Side-chain edits at the interface of a helical minibinder

The starting design is a 91-residue helical minibinder set against a DUF5679 domain-containing protein from a Chloroflexota bacterium. Nothing here is measured: the structures and all effects on binding are a model's predictions.

Target sequence: MMGYCVKEKASKPMKDAKEVTLKNGKKAMQGVCSSCGTKMMKFVSSKKPVATAAAASSEPTEPHNA

Starting binder: GSEEIKIIEKAIDKIEDPEPIAELILLLYVRTEGKLSEAKVKKLLKKLVSKAKKKKKLKAMAKQAIENFKDVFGDEYPSAIKEAEKEVKKI

In silico complex, binder last:
Amino acid sequence: MMGYCVKEKASKPMKDAKEVTLKNGKKAMQGVCSSCGTKMMKFVSSKKPVATAAAASSEPTEPHNA
Amino acid sequence: GSEEIKIIEKAIDKIEDPEPIAELILLLYVRTEGKLSEAKVKKLLKKLVSKAKKKKKLKAMAKQAIENFKDVFGDEYPSAIKEAEKEVKKI
Repeated sequence: MMGYCVKEKASKPMKDAKEVTLKNGKKAMQGVCSSCGTKMMKFVSSKKPVATAAAASSEPTEPHNA
Repeated sequence: GSEEIKIIEKAIDKIEDPEPIAELILLLYVRTEGKLSEAKVKKLLKKLVSKAKKKKKLKAMAKQAIENFKDVFGDEYPSAIKEAEKEVKKI
């Protein structure tokens, strides 16, 4: 997942990406730049859920059942 | 503070693609804890559309970025979004 890093002034891989709730109650993705750890934000792709379904739900939240 | 805002605005001036610009406006919203004025959002979205004028293919990308932005901010920045939609039509 790529985001724009303001510190690096370039598109960089985003790591530790997680969904967060904004002040207005809407959802967005928050992560950090893989190179420098600067905060990055992305919109949640509710409009085109094609590729995100594979990435977001392919790893279940917990293998706790065992 | 105000220095982070200037850094983000300068980055917007260098970015050619509409989607990263919209992402930086989202970052500004987060950094200001929702205190980002509609006048500022209007100005930034106009920069987004201005970048799209440079290449014909960027019109569709700008429209998509504005739609993504509207999904999140339509209730807070209705005037800024309406203006950006007008501007993208002029491309």

The binder's second helix lies across the target's strands, with its Leu26 against target Leu22, Ala28, Met41, Lys42 and Phe43. From the fourth helix, binder Asn68, Phe69, Val72 and Phe73 also meet target Phe43, while binder Ile15, Pro20 and Leu24 rest on target Tyr4. Each variant is built on, and compared with, the best design so far, called the incumbent. Residues belong to the binder unless marked as the target's.

The first variant combines Ala11Glu, Leu26Trp, Tyr29Phe and Glu76Met. Besides the packing of Leu26, these edits affect a hydrogen bond from Glu76 to target Asn24 and glancing contacts from Ala11 and Tyr29. Predicted affinity is far lower. Glu11 gains a hydrogen bond to target Tyr4, but Met76 cannot keep the one to target Asn24. Trp26 loses target Leu22 and Phe73 leaves target Phe43, suggesting that the large ring crowds its neighbors.

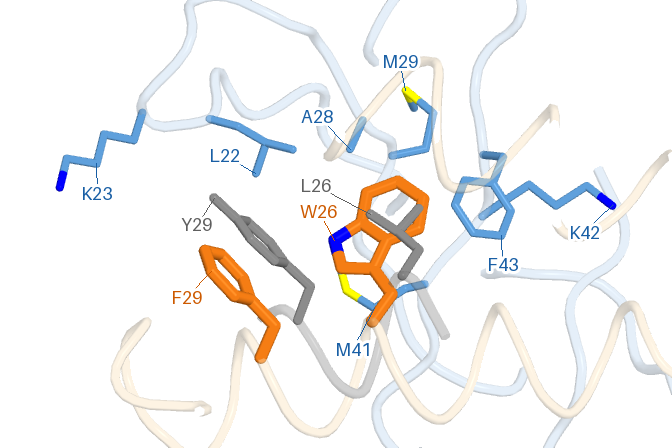
Leu26Trp and Tyr29Phe near target Leu22, Met41 and Phe43, with old side chains gray, new ones orange and target residues blue. In every panel, a dashed line is a polar contact in that particular model; the text follows the consensus of the predictions, so the two can differ.

Next come Ala11Val, Ile15Arg, Leu24Arg and Glu67Met. Ile15 packs on target Tyr4, and Leu24 on target Tyr4 and Val6. The modelled interaction gets weaker. Arg15 loses its contact, while Arg24 keeps both partners but brings a charge to a largely nonpolar patch, possibly at a cost.

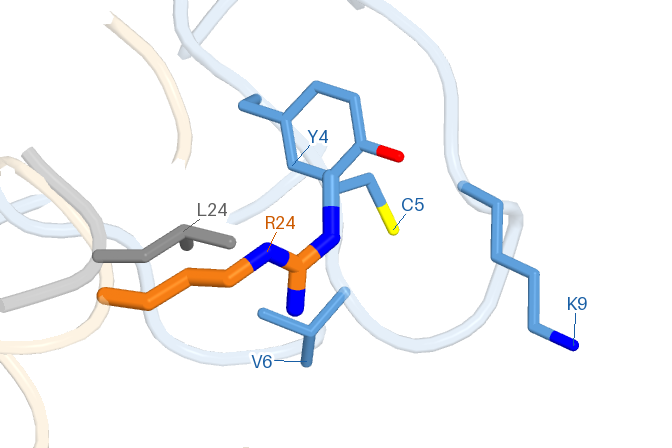
Leu24Arg beside target Tyr4, Val6 and Lys9.

Another variant carries Pro20Asp, Glu23Asn, Leu24Asn and Glu33Gly. Pro20 and Leu24 lie on target Tyr4, Glu23 forms a salt bridge with target Lys42, and Glu33 grazes target Lys23. Predicted affinity is about the same, so the incumbent stays. Asn23 hydrogen-bonds to the backbone of target Phe43, and the Gly33 backbone to target Lys23. These bonds may offset the lost salt bridges to target Lys42 and the looser packing at position 24.

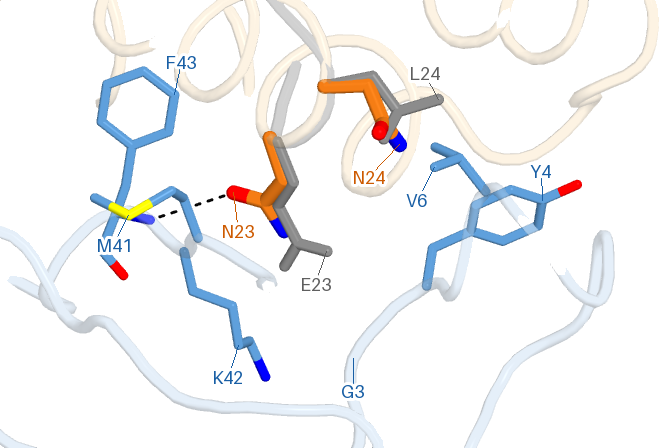
Glu23Asn and Leu24Asn near target Tyr4, Val6, Lys42 and Phe43.

Ala11Leu, Leu26Tyr, Glu67Gln and Asn68Trp follow. Both Leu26 and Asn68 touch target Phe43. The set is computed to be strongly unfavorable, and no reliable binding pose emerges. Two bulkier rings beside the same phenylalanine may be more than the site can hold.

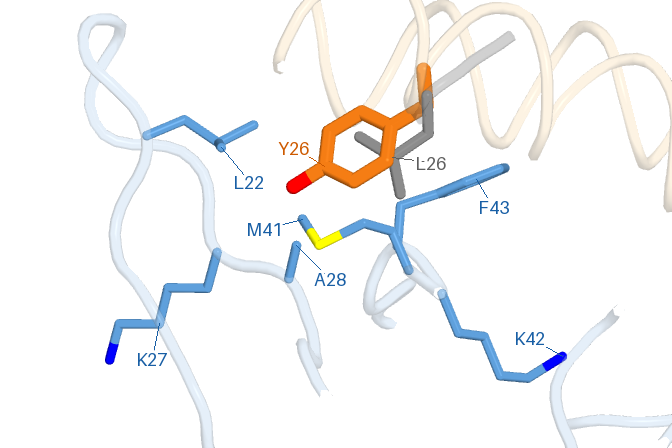
Leu26Tyr with target Leu22, Ala28, Met41 and Phe43.

Of the edits Glu4Met, Glu23Asn, Lys63Val and Lys70Arg, only the second alters a residue in steady contact, the glutamate paired with target Lys42. The modelled interface improves, and this variant becomes the incumbent with all four edits. Asn23 packs on target Lys42 and again bonds to the backbone of target Phe43. An amide can donate a hydrogen bond where a carboxylate cannot, but this edit also appeared in a neutral variant, so the credit remains shared.

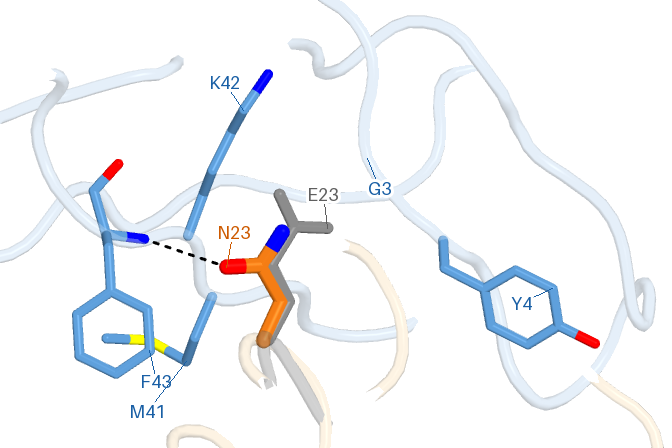
Glu23Asn beside target Lys42 and Phe43.

The next variant makes Ile7Val, Leu26Ile, Glu33Asp and Phe73Leu. Ile7 touches target Val6, while Leu26 and Phe73 share target Phe43. The result is a large predicted loss. Ile26 retains only target Met41 and Phe43, and both Leu73 and Phe69 lose that phenylalanine. New salt bridges from Asp33 and Asp75 to target lysines apparently cannot replace this packing. Isoleucine, though as large as leucine, branches nearer the backbone and may fit differently.

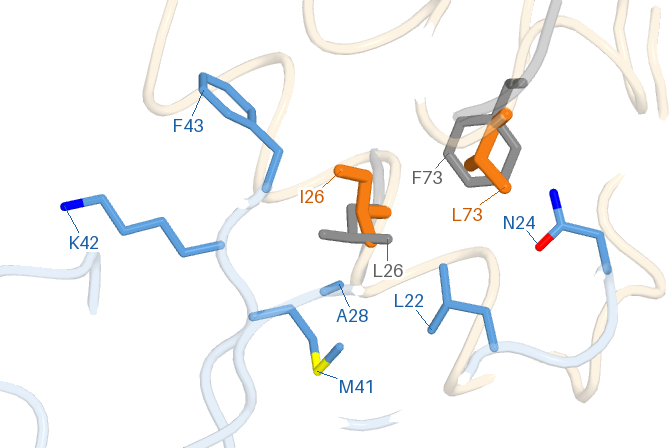
Leu26Ile and Phe73Leu near target Leu22, Met41 and Phe43.

Val30Asp, Arg31Glu, Glu33Asp and Lys55Arg are tried together. Val30 packs on target Met41; Arg31 and Glu33 only brush target Lys39 and Lys23, respectively. The modelled interaction is essentially unchanged, and the edits are dropped. Asp30 and Glu31 pair with target Lys39, and Asp33 with target Lys23. Such salt bridges may add little because the charges are already well served by water.

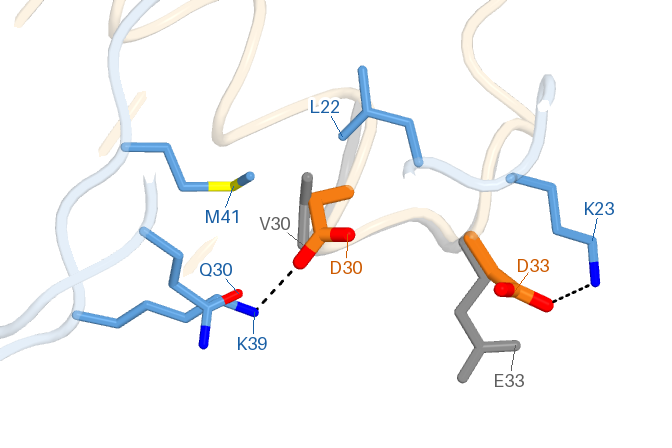
Val30Asp and Glu33Asp with target Lys23, Lys39 and Met41.

Leu27Pro and Phe73Tyr replace residues resting on target Met41 and Phe43, respectively. The modelled interface deteriorates sharply, leaving no dependable pose. Proline lacks the backbone NH that a helix needs and may distort the second helix, although the added hydroxyl at position 73 could also contribute.

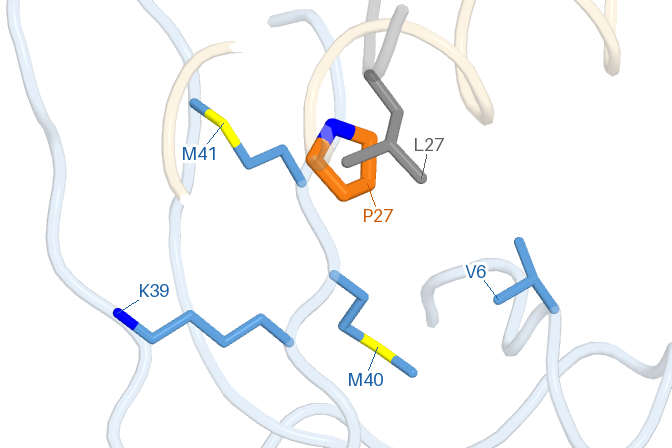
Leu27Pro near target Val6, Lys39 and Met41.

With Ala11Leu and Glu76Gln, the residues replaced are an alanine skimming target Tyr4 and a glutamate bonded to target Asn24. Predicted affinity holds level, and the incumbent stands. Gln76 preserves the bond, which seems not to require a charge. Leu11 reaches target Val6 and Lys9, but Leu24 loses target Val6, perhaps an even trade.

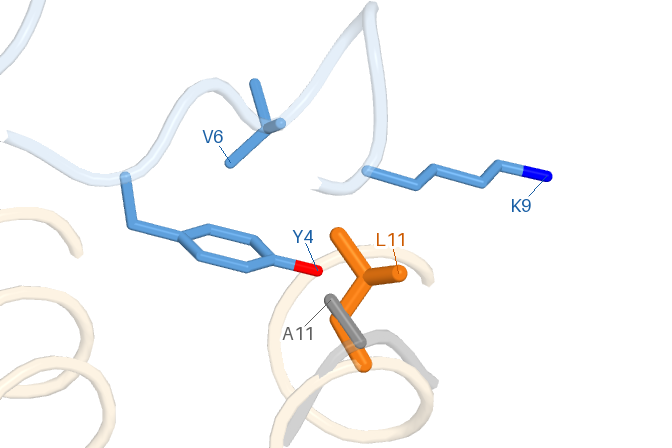
Ala11Leu beside target Tyr4, Val6 and Lys9.

Ala11Ser, Ala22Glu, Leu26Asn and Glu76Arg come next. In the incumbent, Ala22 joins Leu26 against target Phe43. Predicted affinity is much lower, and the binder cannot be placed with confidence. Polar groups at positions 22 and 26 would plausibly shed water without finding partners on this hydrophobic surface.

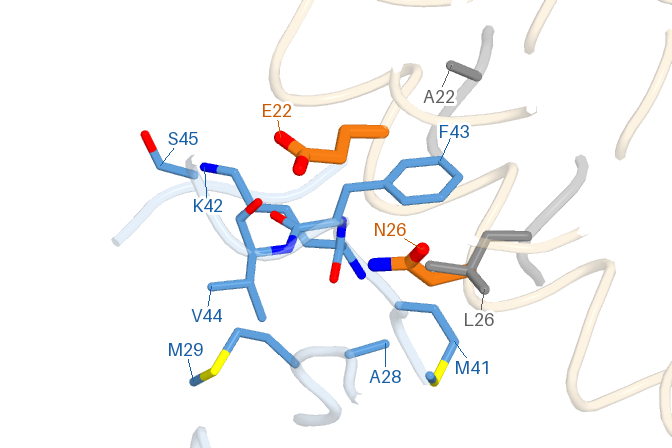
Leu26Asn and Ala22Glu near target Met41, Lys42 and Phe43, with the variant laid onto the incumbent's pose.

Ile7Met and Ile15Gln change isoleucines that pack on target Val6 and Tyr4, respectively. The pair gives a predicted gain, and both edits pass into a new incumbent. Met7 extends to target Lys7 as well as Val6, and Gln15 stays on target Tyr4. Met4 now meets target Val6 as Leu24 leaves it, and Ala11 settles on target Tyr4. Flexible, unbranched side chains may let the first helix sit more snugly.

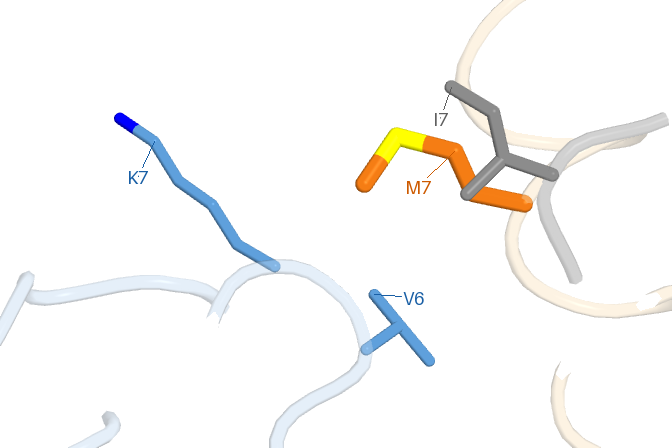
Ile7Met with target Val6 and Lys7.

The following variant has Ala11Thr, Asn23Ser, Leu24Ile and Val72Thr. Ala11 and Leu24 contact target Tyr4, Asn23 bonds to the target backbone, and Val72 packs on target Lys26 and Phe43. The modelled interaction gets much weaker. Ser23, perhaps too short, loses the bond, and Ala22 slips off target Phe43. Thr72 keeps valine's contacts, though its hydroxyl may suit them poorly.

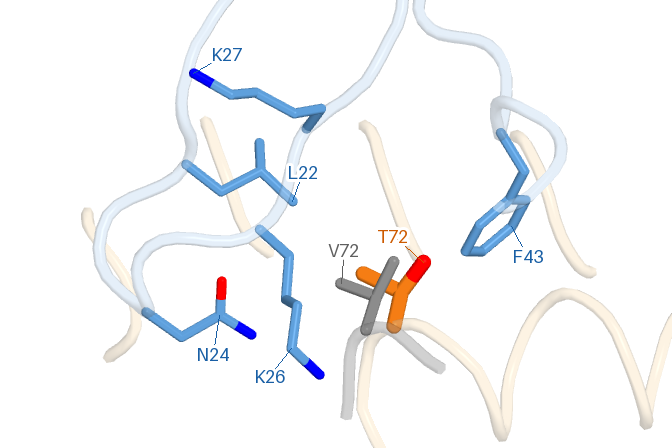
Val72Thr near target Asn24, Lys26 and Phe43.

Met7Trp, Gln15Val, Tyr29Leu and Phe73Met alter contacts with target Val6, Lys7, Tyr4 and Phe43, along with a light touch on target Lys23 and Asn24. The combination is computed to be highly unfavorable. Trp7 and Val15 keep their partners, but Met73 leaves target Phe43 and Leu29 has no steady contact. Leu26 also loses target Leu22 and Ala28, so the central packing probably loosens.

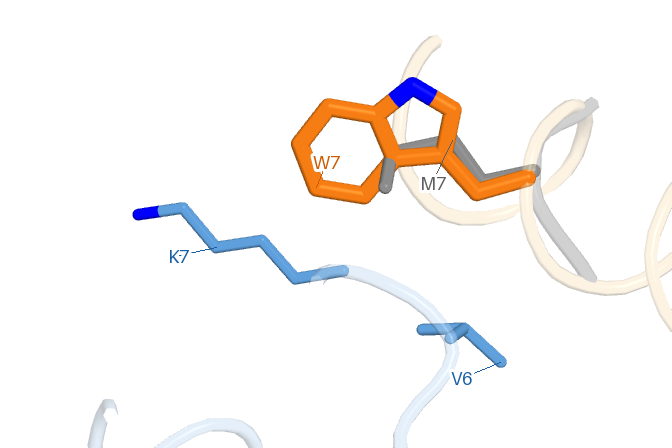
Met7Trp against target Val6 and Lys7.

Next are Leu27Asp, Tyr29His, Asn68Phe and Phe73Thr. Leu27 lies on target Lys39 and Met41, and Asn68 and Phe73 on target Phe43. Predicted affinity falls steeply. Phe68 spreads across target Leu22, Lys26, Lys27 and Phe43, yet Thr73 and His29 make no steady contact, Asp27 keeps only target Met41, and Leu26 loses target Ala28 and Lys42. The new ring seems unable to make up for the packing lost elsewhere.

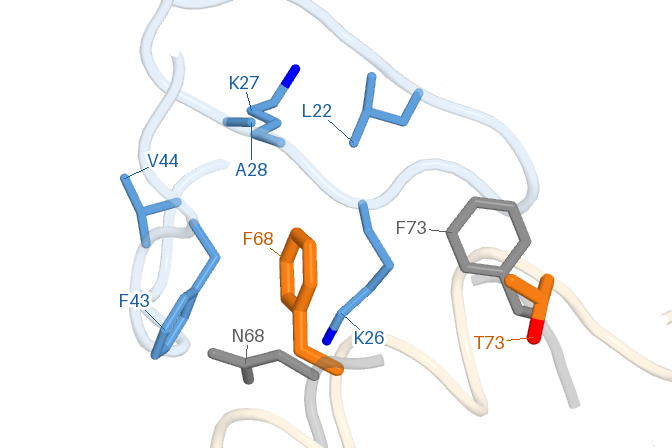
Asn68Phe and Phe73Thr near target Leu22, Lys26 and Phe43, with the old binder laid onto the new pose.

Gln15Thr, Pro20Asp, Arg31Thr and Glu33Asp form another variant. Gln15 packs on target Tyr4, Arg31 grazes target Lys39, and the Glu33 backbone bonds to target Lys23. The modelled interface deteriorates. Thr15 nearly loses target Tyr4, but Asp20 picks it up and Asp33 keeps the backbone bond, so the contacts offer no clear explanation.

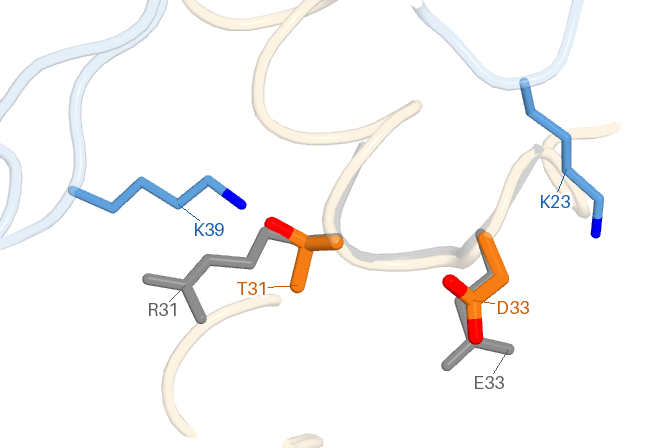
Glu33Asp and Arg31Thr with target Lys23 and Lys39.

Val30Asp is then paired with Leu44Tyr. Val30 touches target Met41, whereas Leu44 has no steady partner. There is no appreciable predicted change, and neither edit is kept. Asp30 stays on target Met41 and bridges to target Lys39, while Glu33 loses its backbone bond.

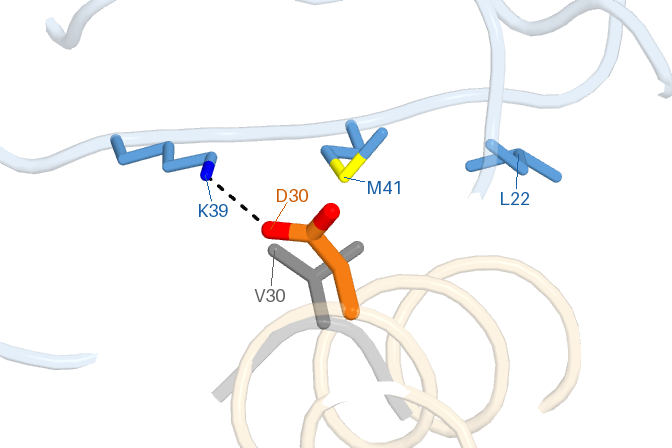
Val30Asp beside target Lys39 and Met41.

Val30Asp also appears with Lys46Arg, Gln64Asn and Asn68Asp. Of the added positions, only Asn68 has a steady contact, with target Phe43. The set is computed to be neutral, leaving the incumbent in place. Asp30 repeats its salt bridge, and Asp68, shaped much like asparagine, keeps the packing. Both positions appear to tolerate a small acid.

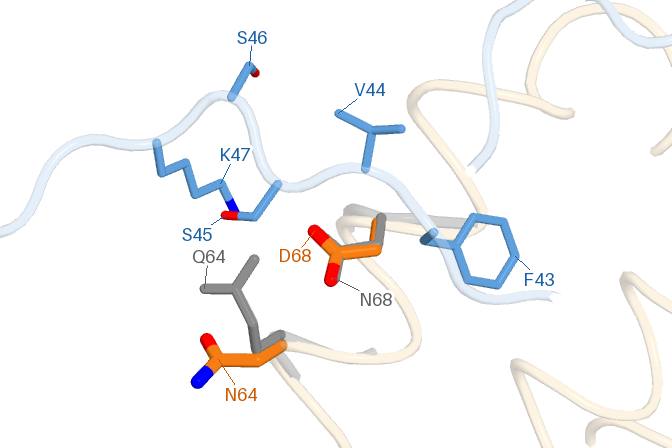
Asn68Asp and Gln64Asn near target Phe43, Ser45 and Ser46.

The best design overall carries Glu4Met, Ile7Met, Ile15Gln, Glu23Asn, Lys63Val and Lys70Arg. Its interface is modelled with confidence, and its predicted affinity is far higher than that of the starting design.

Final binder: GSEMIKMIEKAIDKQEDPEPIANLILLLYVRTEGKLSEAKVKKLLKKLVSKAKKKKKLKAMAVQAIENFRDVFGDEYPSAIKEAEKEVKKI

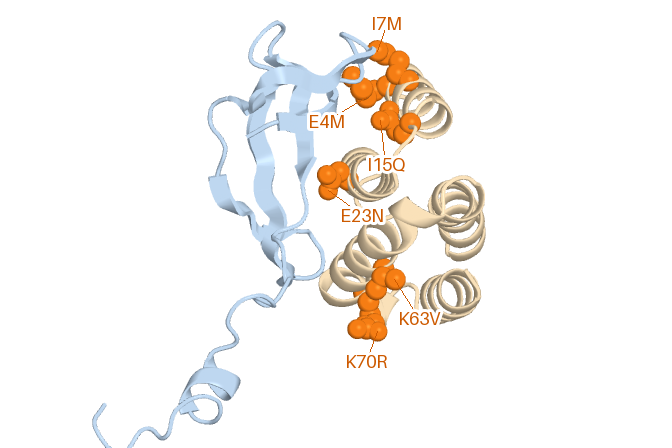
The final complex, with the target pale blue, the binder pale orange and side chains that differ from the start as orange spheres.

For this target, the predictions favor close hydrophobic packing around its Met41 and Phe43: leucines at binder positions 26 and 27 and phenylalanine at 73, accompanied by Ala22, Phe69 and Val72. Every variant replacing Leu26, Leu27 or Phe73 suffers a large predicted loss, though none changes that residue alone. The predictions also favor, as parts of combined edits, Asn23 bonded to the backbone of target Phe43, and Met7 and Gln15 along target Val6, Lys7 and Tyr4. Positions 30 and 68 accept aspartate, and position 76 can hold target Asn24 with glutamate or glutamine, but extra salt bridges to the target's lysines bring no computed gain. The changes to avoid are a bulky, polar or differently branched residue at 26, proline or aspartate at 27, and anything that pulls position 73 away from target Phe43.